Design review of a helical minibinder against an HNH nuclease domain-containing protein

The target, from Pseudomonadota and possibly a single domain of the protein: MSDHFTIKDQSLLWYEEILESHLAEAEQKVDELLADTTVDDNGCKVTDTKGPRRVRFNGKSDRAYRFVLAVRSNYAPSTDELVRHRCHNRLCVNPEHLLFGSRLDNWLDEVDRKANGPGSHLL

The starting binder, 84 residues long: QKSQKMKKKMKKFQKIMKRIQQLKSKLAAKRKKAAALKAQQRLSSSAALAAEIAALEEEIQEIEDQIMQENNFLEDLLAEDWAN

Modelled complex:
């Protein structure tokens, strides 16, 4: 009861609305984003932009890779959840190459990869 | 050497995390003020109070955008290839 008087995480609220009320439109936007890529030898789906592509949807914007992962995973990330590129290509929007995690978890995965080599962080 | 590269990456990470914590503290204070003003408006609505709430919500949105930009910097940092 009292928590609906508390302002909630804006990333969580935006993605919850997308998944609950705009899913068909969001899935079409994801299809358009993925179709507008070049597939490289590692299976990365790379956008033709200097930095990570941004998408505008329902009055707000985010990096395309985060939007693609959220919609394809049916998961609403909070502001505290980052996207890690397993492929190490920040232009890649292929959801198979992307993971959600906390800032600390992403850093610990990077430290572990450094200690054990590139393949240790892959499943 | 690879340990020097990791030390630089850790220093960048820590600097960004400090900035995020500062932004989160500012955000929490503004959210608390906004909640109090909205409760006051439900008791005694006024145009001046509505304008104050709207201005504060714009400040909150800007801080939230800054936090997301700091997250984008972390994501770029973590996407760099550190194995080589």
């Amino acid at each position: 009861m009292s928590d609906h008087f508390t302002i909630k995480d804006q990333s969580l609220l935006w993605y919850e609305e997308i998944l609950e009320s705009h899913l068909a439109e969001a899935e079409q936007k994801v299809d358009e984003l993925l179709a507008d890529t070049t597939v490289d030898d590692n299976g990365c789906k790379v956008t033709d932009t200097k930095g990570p592509r941004r998408v505008r949807f329902n009055g707000k914007s985010d990096r395309a890779y985060r939007f693609v992962l959220a919609v394809r995973s049916n998961y609403a990330p909070s502001t505290d959840e980052l996207v890690r590129h397993r492929c190490h290509n920040r232009l890649c929007v292929n959801p198979e190459h992307l993971l959600f995690g906390s800032r600390l978890d992403n850093w610990l995965d990077e430290v572990d990869r450094k200690a054990n080599g590139p393949g240790s962080h892959l499943l | 050497q690879k340990s020097q590269k990791m030390k630089k990456k850790m220093k960048k990470f820590q600097k960004i995390m400090k900035r995020i914590q500062q932004l989160k503290s500012k955000l929490a204070a503004k959210r608390k003020k906004a909640a109090a003003l909205k409760a006051q408006q439900r008791l005694s609505s006024s145009a001046a109070l509505a304008a104050e709430i709207a201005a504060l919500e714009e400040e909150i949105q800007e801080i939230e955008d800054q936090i997301m930009q700091e997250n984008n910097f972390l994501e770029d940092l973590l996407a760099e290839d550190w194995a080589n």

The site centers on target Y65, T79, L82 and V83, flanked by the basic R63, R90 and R103. It extends to a target helix bearing W107 and to an N-terminal stretch that includes F5, I7 and Q10. All structures and binding effects here are computed by a prediction model, and none is measured in a laboratory. Each trial modifies the working design, the best one so far.

Trial 1 makes R31S and D81Y. Binder R31 rests on target I7, and binder D81 forms a salt bridge with target R113. The predicted verdict is a large loss. The binder cannot be placed reliably, perhaps because it gives up contacts at both ends of the site.

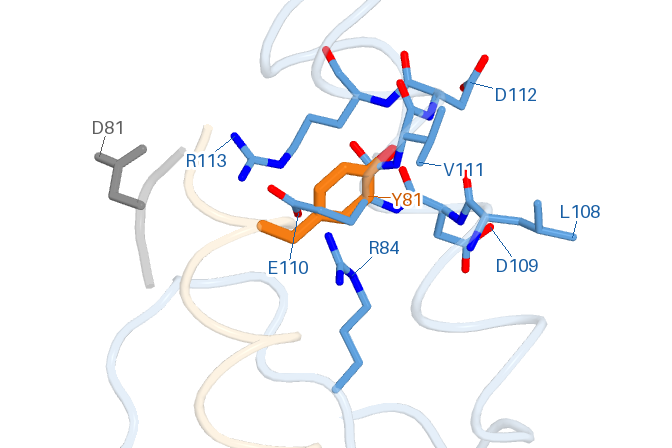
D81Y laid onto the earlier pose near target E110 and R113, with the old side chain gray, the new one orange and the target blue. Throughout, dashed lines are the polar contacts of just the one model drawn; the text follows the consensus of the predictions, so the two can differ.

Trial 2 makes I20Q, N72L and D76W. The old residues respectively touch target R103, contact R63, and pair with R63 and R90. Against the working design, this is predicted to be a far poorer binder. The pose shifts: the glutamine grazes target D80, the leucine stays on R63, and the tryptophan meets P52 and R90. Losing the aspartate's charge pairing is a plausible cost.

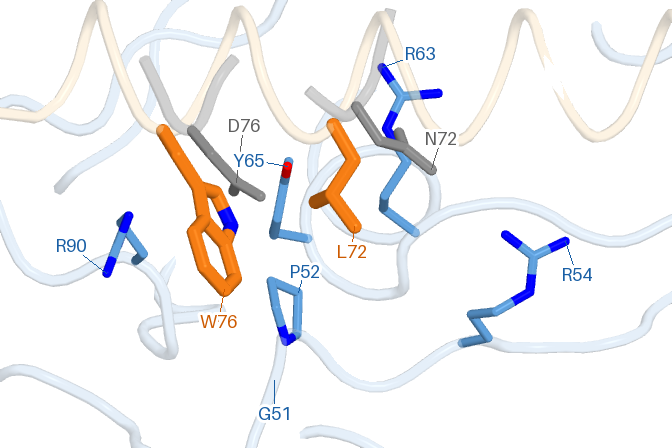
D76W and N72L beside target P52, R63 and R90.

Trial 3 makes F13K and N72D, at positions touching target W107 and R63 respectively. Following these substitutions, modelled binding is sharply reduced. No dependable pose emerges, though lysine is probably a poor replacement for a ring lying against tryptophan.

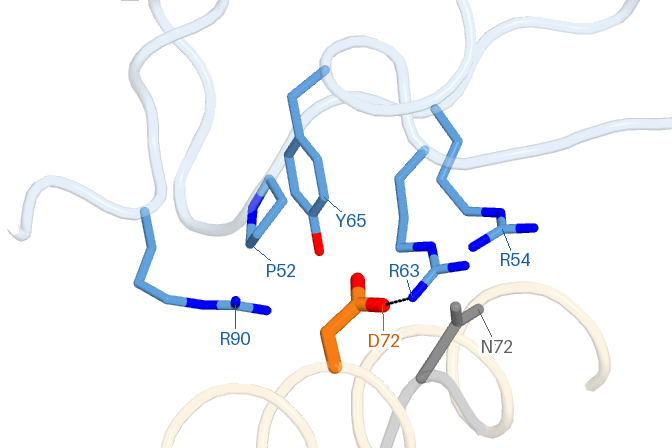
N72D near target R54, R63 and Y65.

Trial 4 makes E64F and N71Q. Binder E64 touches target Q10, while binder N71 lies on target L82 and hydrogen-bonds to R103 and the T79 backbone. The pair seems to diminish predicted affinity greatly. The placement is uncertain, but glutamine's extra carbon could misalign those hydrogen bonds.

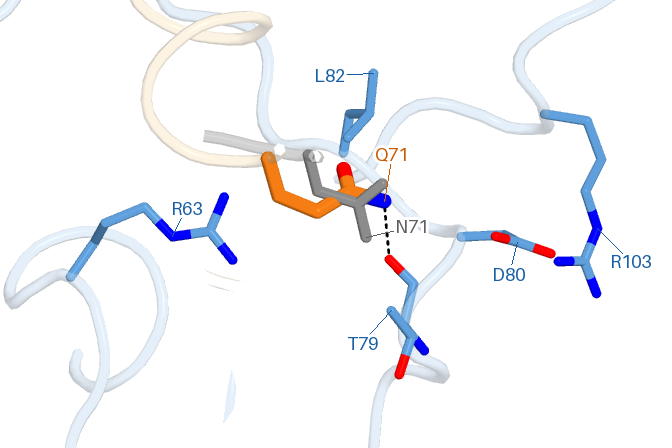
N71Q among target T79, L82 and R103.

Trial 5 makes S3T and M6L. The serine has no lasting contact, and the methionine leans on target K114. The variant is computed to bind far less strongly than the working design. The threonine remains free, the leucine meets target A115, and the pose shifts, losing packing at target V83 and R90. These mild substitutions may therefore unsettle the center of the interface.

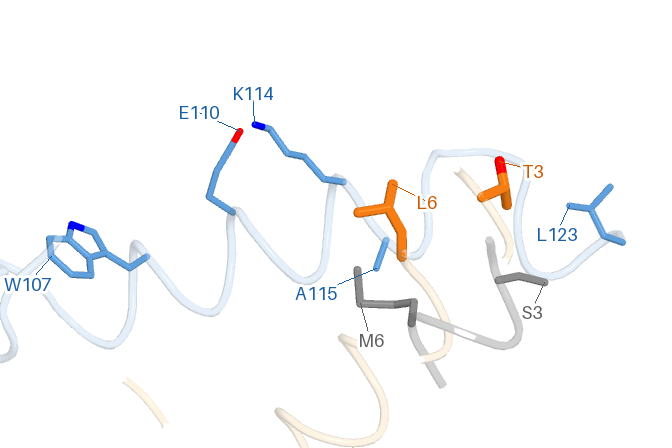
M6L and S3T with target W107, K114 and A115.

Trial 6 makes M6E, N71Q and E75I. Besides the methionine and asparagine just described, this replaces a glutamate that fits against target Y65, L82 and V83 and hydrogen-bonds to Y65 and the V83 backbone. The computed verdict is a heavy loss. There is no trustworthy pose, possibly in part because an isoleucine side chain cannot make those bonds.

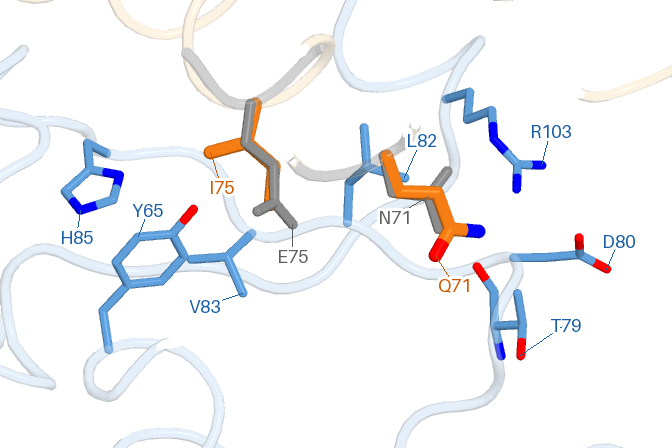
E75I and N71Q laid onto the earlier pose by target Y65, T79 and V83.

Trial 7 makes Q61N and W82M. The glutamine only brushes target K60, and the tryptophan rests on target E110. Against the working design, the variant is predicted to be a better binder, and both substitutions are carried forward. Binder N61 packs against and hydrogen-bonds to target Q10, while binder M82 meets target R113. The new hold on Q10 may explain the gain, although neither substitution is tested alone.

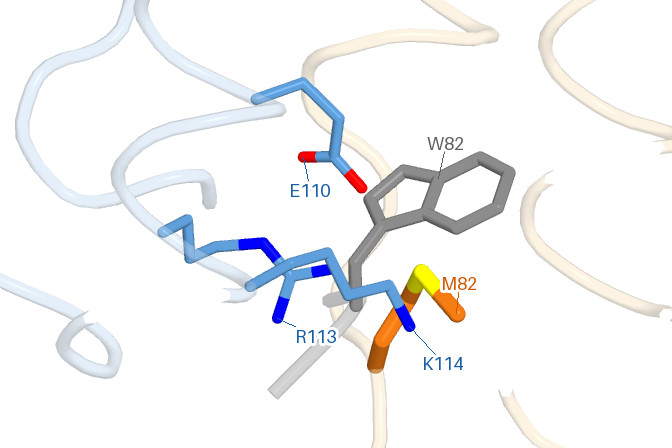
W82M near target E110, R113 and K114, with the old binder laid onto the new pose.

Trial 8 makes E75L, A79V and E80D. Binder E75 bonds to target Y65 and V83, binder A79 touches target H85 and R90, and binder E80 skims target H88 and R113. Following the substitutions, predicted binding falls steeply. The binder sits differently, with the leucine on target R84 and the other two residues disengaged. This suggests that the hydrogen bonds of binder E75 help set the pose.

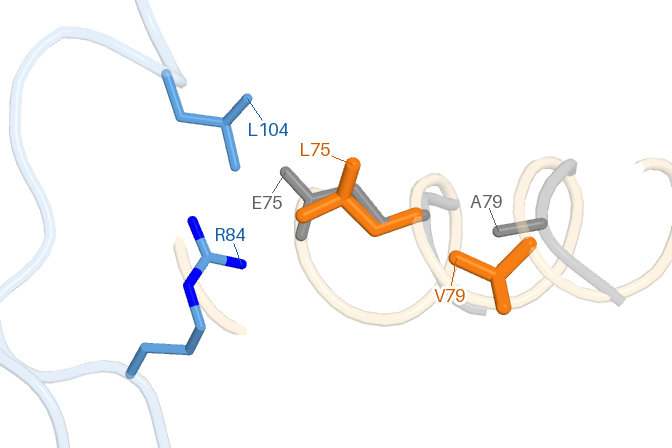
E75L and A79V with target R84 and L104, the old binder laid onto the new pose.

Trial 9 makes I20L, M68S and D76N, where the old residues meet target R103, T79 and the R63 and R90 pair, respectively. The set seems to weaken modelled affinity severely. No pose is credible, and both the lost methionine packing and the neutralized aspartate could contribute.

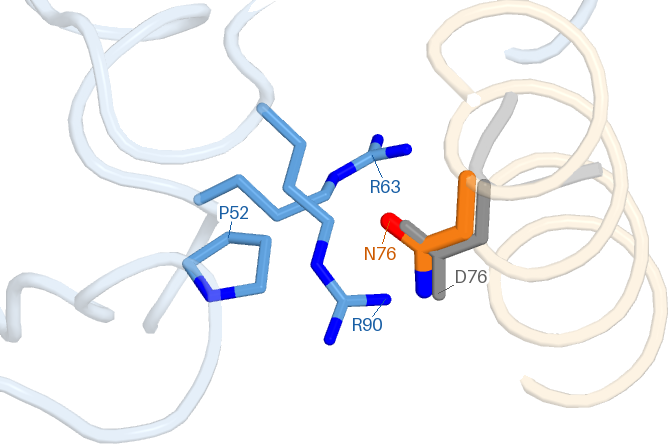
D76N near target P52, R63 and R90.

Trial 10 makes R42Q, N71P and N72S. Binder R42 has no stable partner in the working design, binder N71 bridges target T79 and R103, and binder N72 touches target R63. The variant is expected to bind much less strongly. Its placement is unresolved, but proline probably distorts the helix as well as removing hydrogen bonds.

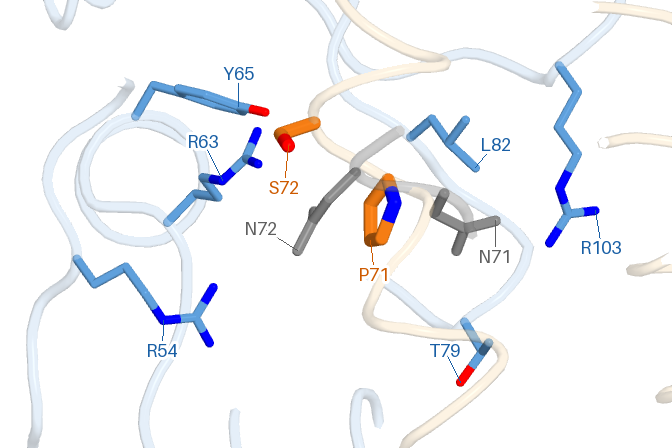
N71P and N72S laid onto the earlier pose near target R63, T79 and R103.

Trial 11 makes I67V and M68F, replacing two residues that lie against target T79. The predicted verdict is a large loss. Without a reliable pose, contacts cannot explain it, though a rigid ring may fit less easily than flexible methionine.

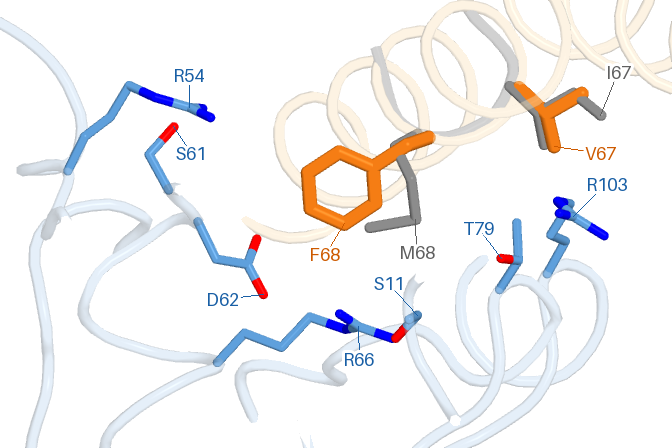
M68F and I67V laid onto the earlier pose by target R66 and T79.

Trial 12 makes K38L, N61W and N72F. The lysine has no regular contact, and the asparagines engage target Q10 and R63 respectively. Against the working design, the result is predicted to be a better binder, and all three substitutions are kept. Binder L38 reaches target F5 and T6. Binder W61 covers target Q10 and L13, retaining its backbone hydrogen bond to Q10, and binder F72 lies on target R63. Broader nonpolar packing on the target's N-terminal stretch is a likely benefit, and aromatic rings often suit arginine, but the credit cannot be divided.

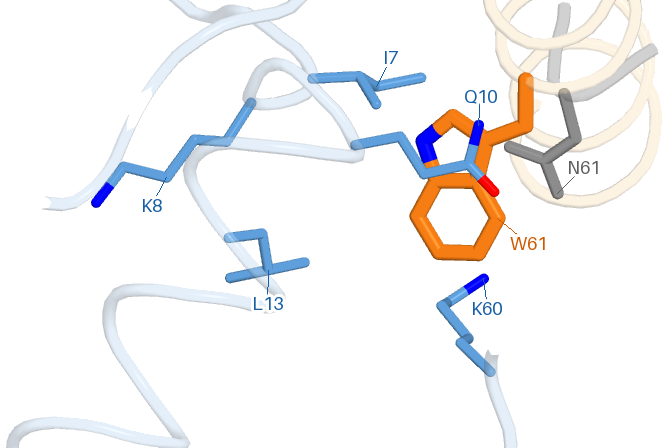
N61W beside target I7, Q10 and L13.

Trial 13 makes R31K and A79N. The arginine now hydrogen-bonds to the backbone of target I7, and the alanine touches target H88 and R90. Following this pair, predicted binding is essentially unaltered, and the working design stands. The lysine hardly reaches target I7, while the asparagine adds packing on target H85 and hydrogen bonds to H88 and, backbone to backbone, R90. The effects may cancel, or both may be small.

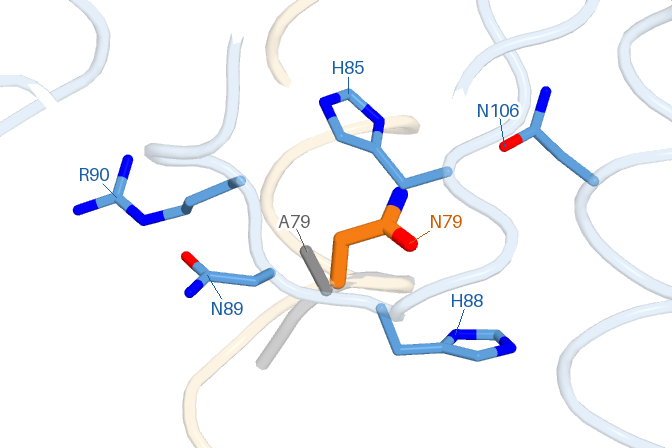
A79N among target H85, H88 and R90.

Trial 14 makes N71L, L78E and A79F. Binder N71 bonds to target T79 and R103, binder L78 nestles against target N106, W107 and E110, and binder A79 meets target H88 and R90. The combination seems to diminish computed affinity greatly. No convincing pose remains. Lost hydrogen bonds and a new negative charge beside target E110 are both plausible causes.

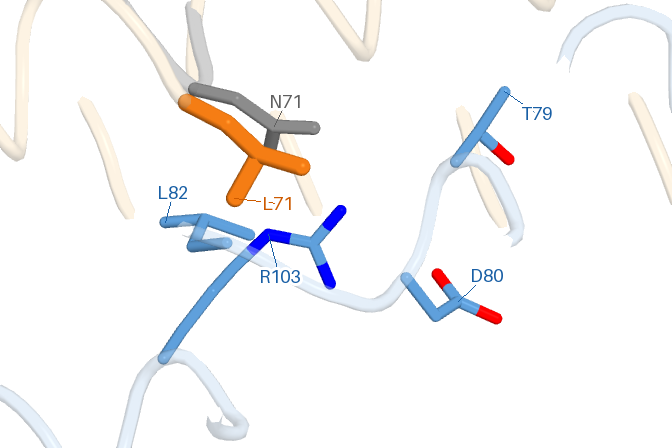
N71L laid onto the earlier pose near target T79, L82 and R103.

Trial 15 makes A39R and A79N. The first alanine has no consistent contact, and the second touches target H88 and R90. The variant is predicted to bind about as strongly as the working design and is not adopted. The arginine reaches target F5 and the asparagine again bonds to target H88, while binder I60 leaves target I7. The added contacts apparently bring little net benefit.

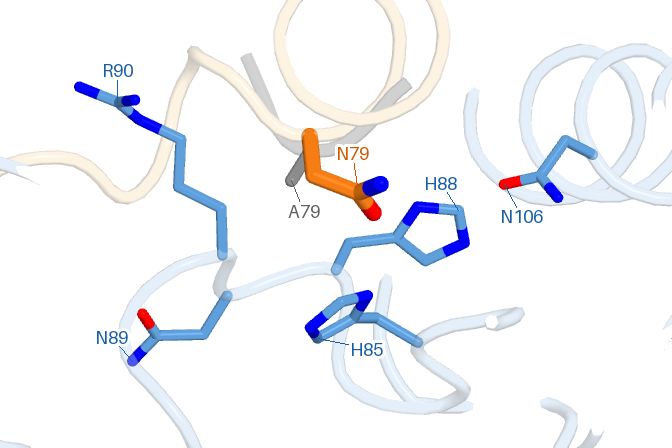
A79N with target H85, H88 and N106.

Trial 16 makes F13A, K24G and F72L. The phenylalanines lie on target W107 and R63, and the lysine forms a salt bridge with target D80. The modelled verdict is a severe loss. The binder finds no firm placement, perhaps because the rings and salt bridge go together and glycine loosens the helix.

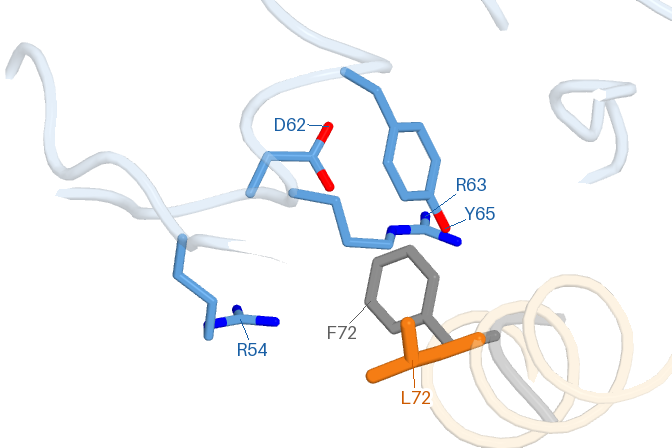
F72L near target R54, R63 and Y65.

Trial 17 makes F72E and D76W, replacing the ring on target R63 and the acid paired with target R63 and R90. Against the working design, this is predicted to be a much poorer binder. In a different pose, binder E72 pairs with target R63 and takes the contacts with target Y65, L82 and V83 that binder E75 held. The tryptophan lies on target H88 and R90, bonding to the H88 backbone. The helix may have slipped by about a turn to seat the new glutamate.

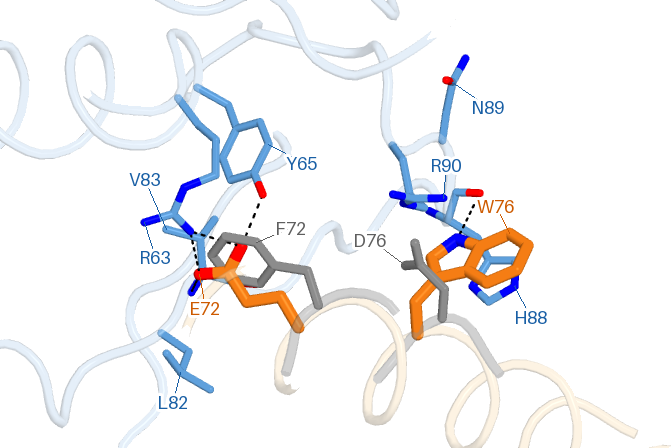
F72E and D76W with target R63, Y65, V83 and H88, the old binder laid onto the new pose.

Trial 18 makes M68L and A79N. The methionine touches target R66 and T79, and the alanine touches target H88 and R90. Following these substitutions, computed binding is about the same, and neither is kept. The leucine holds only target T79, and the asparagine again bonds to H88 and R90. Leucine appears to preserve enough packing, at least in this pairing.

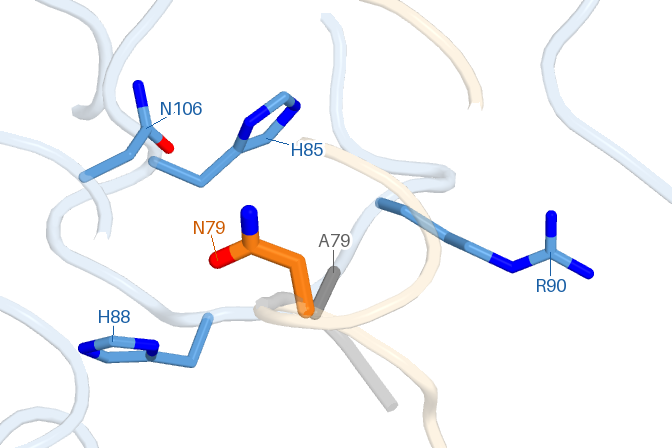
A79N beside target H85, H88 and R90.

Trial 19 makes R42I, E64H and A79W. Binder R42 pairs with target D3 and rests on F5, binder E64 contacts target D9, Q10 and T79, and binder A79 touches target H88 and R90. The variant is predicted to bind less strongly than the working design. The isoleucine keeps only target F5, the histidine hydrogen-bonds to target T79 in place of the Q10 backbone, and the tryptophan spreads over target K50, G51, R90 and L91. A looser hold on the target's N-terminal stretch may outweigh the new packing.

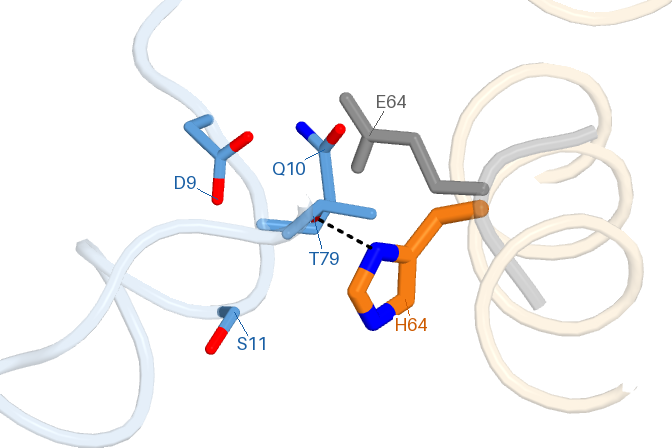
E64H among target D9, Q10, S11 and T79.

The best design by prediction comes from trial 12 and differs from the start by K38L, Q61W, N72F and W82M: QKSQKMKKKMKKFQKIMKRIQQLKSKLAAKRKKAAALLAQQRLSSSAALAAEIAALEEEIWEIEDQIMQENFFLEDLLAEDMAN

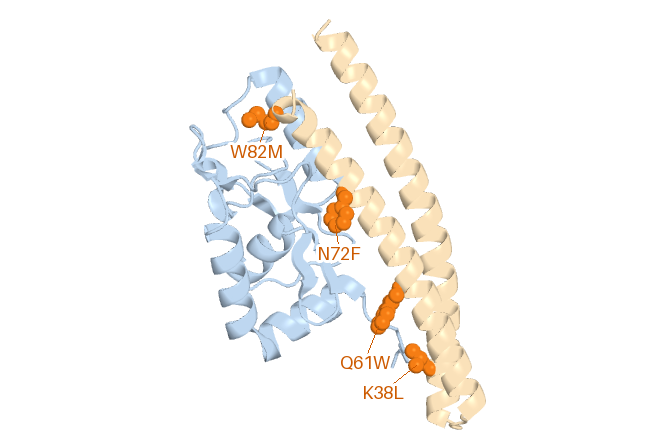
The final complex, with the target pale blue, the binder pale orange and the side chains that differ from the start as orange spheres.

The predictions favor a precise polar center: binder N71 bonding to target T79 and R103, binder E75 bonding to target Y65 and V83, and an acid at binder position 76 for target R63 and R90. Every variant that alters one of these fares far worse, though always alongside other substitutions. Around that center they favor nonpolar side chains, with binder M6, F13 and L78 at the target's W107 helix and methionine or leucine at binder position 68 against target T79. They also favor, as a group, leucine at binder position 38 and tryptophan at 61 on the target's N-terminal stretch, with phenylalanine at 72 on target R63.

Extra hydrogen bonds at binder position 79 bring no evident predicted gain, so alanine appears sufficient. The predictions argue against trading the central polar residues for hydrophobic bulk, removing the ring at binder position 13, or placing an acid at binder position 72 or 78.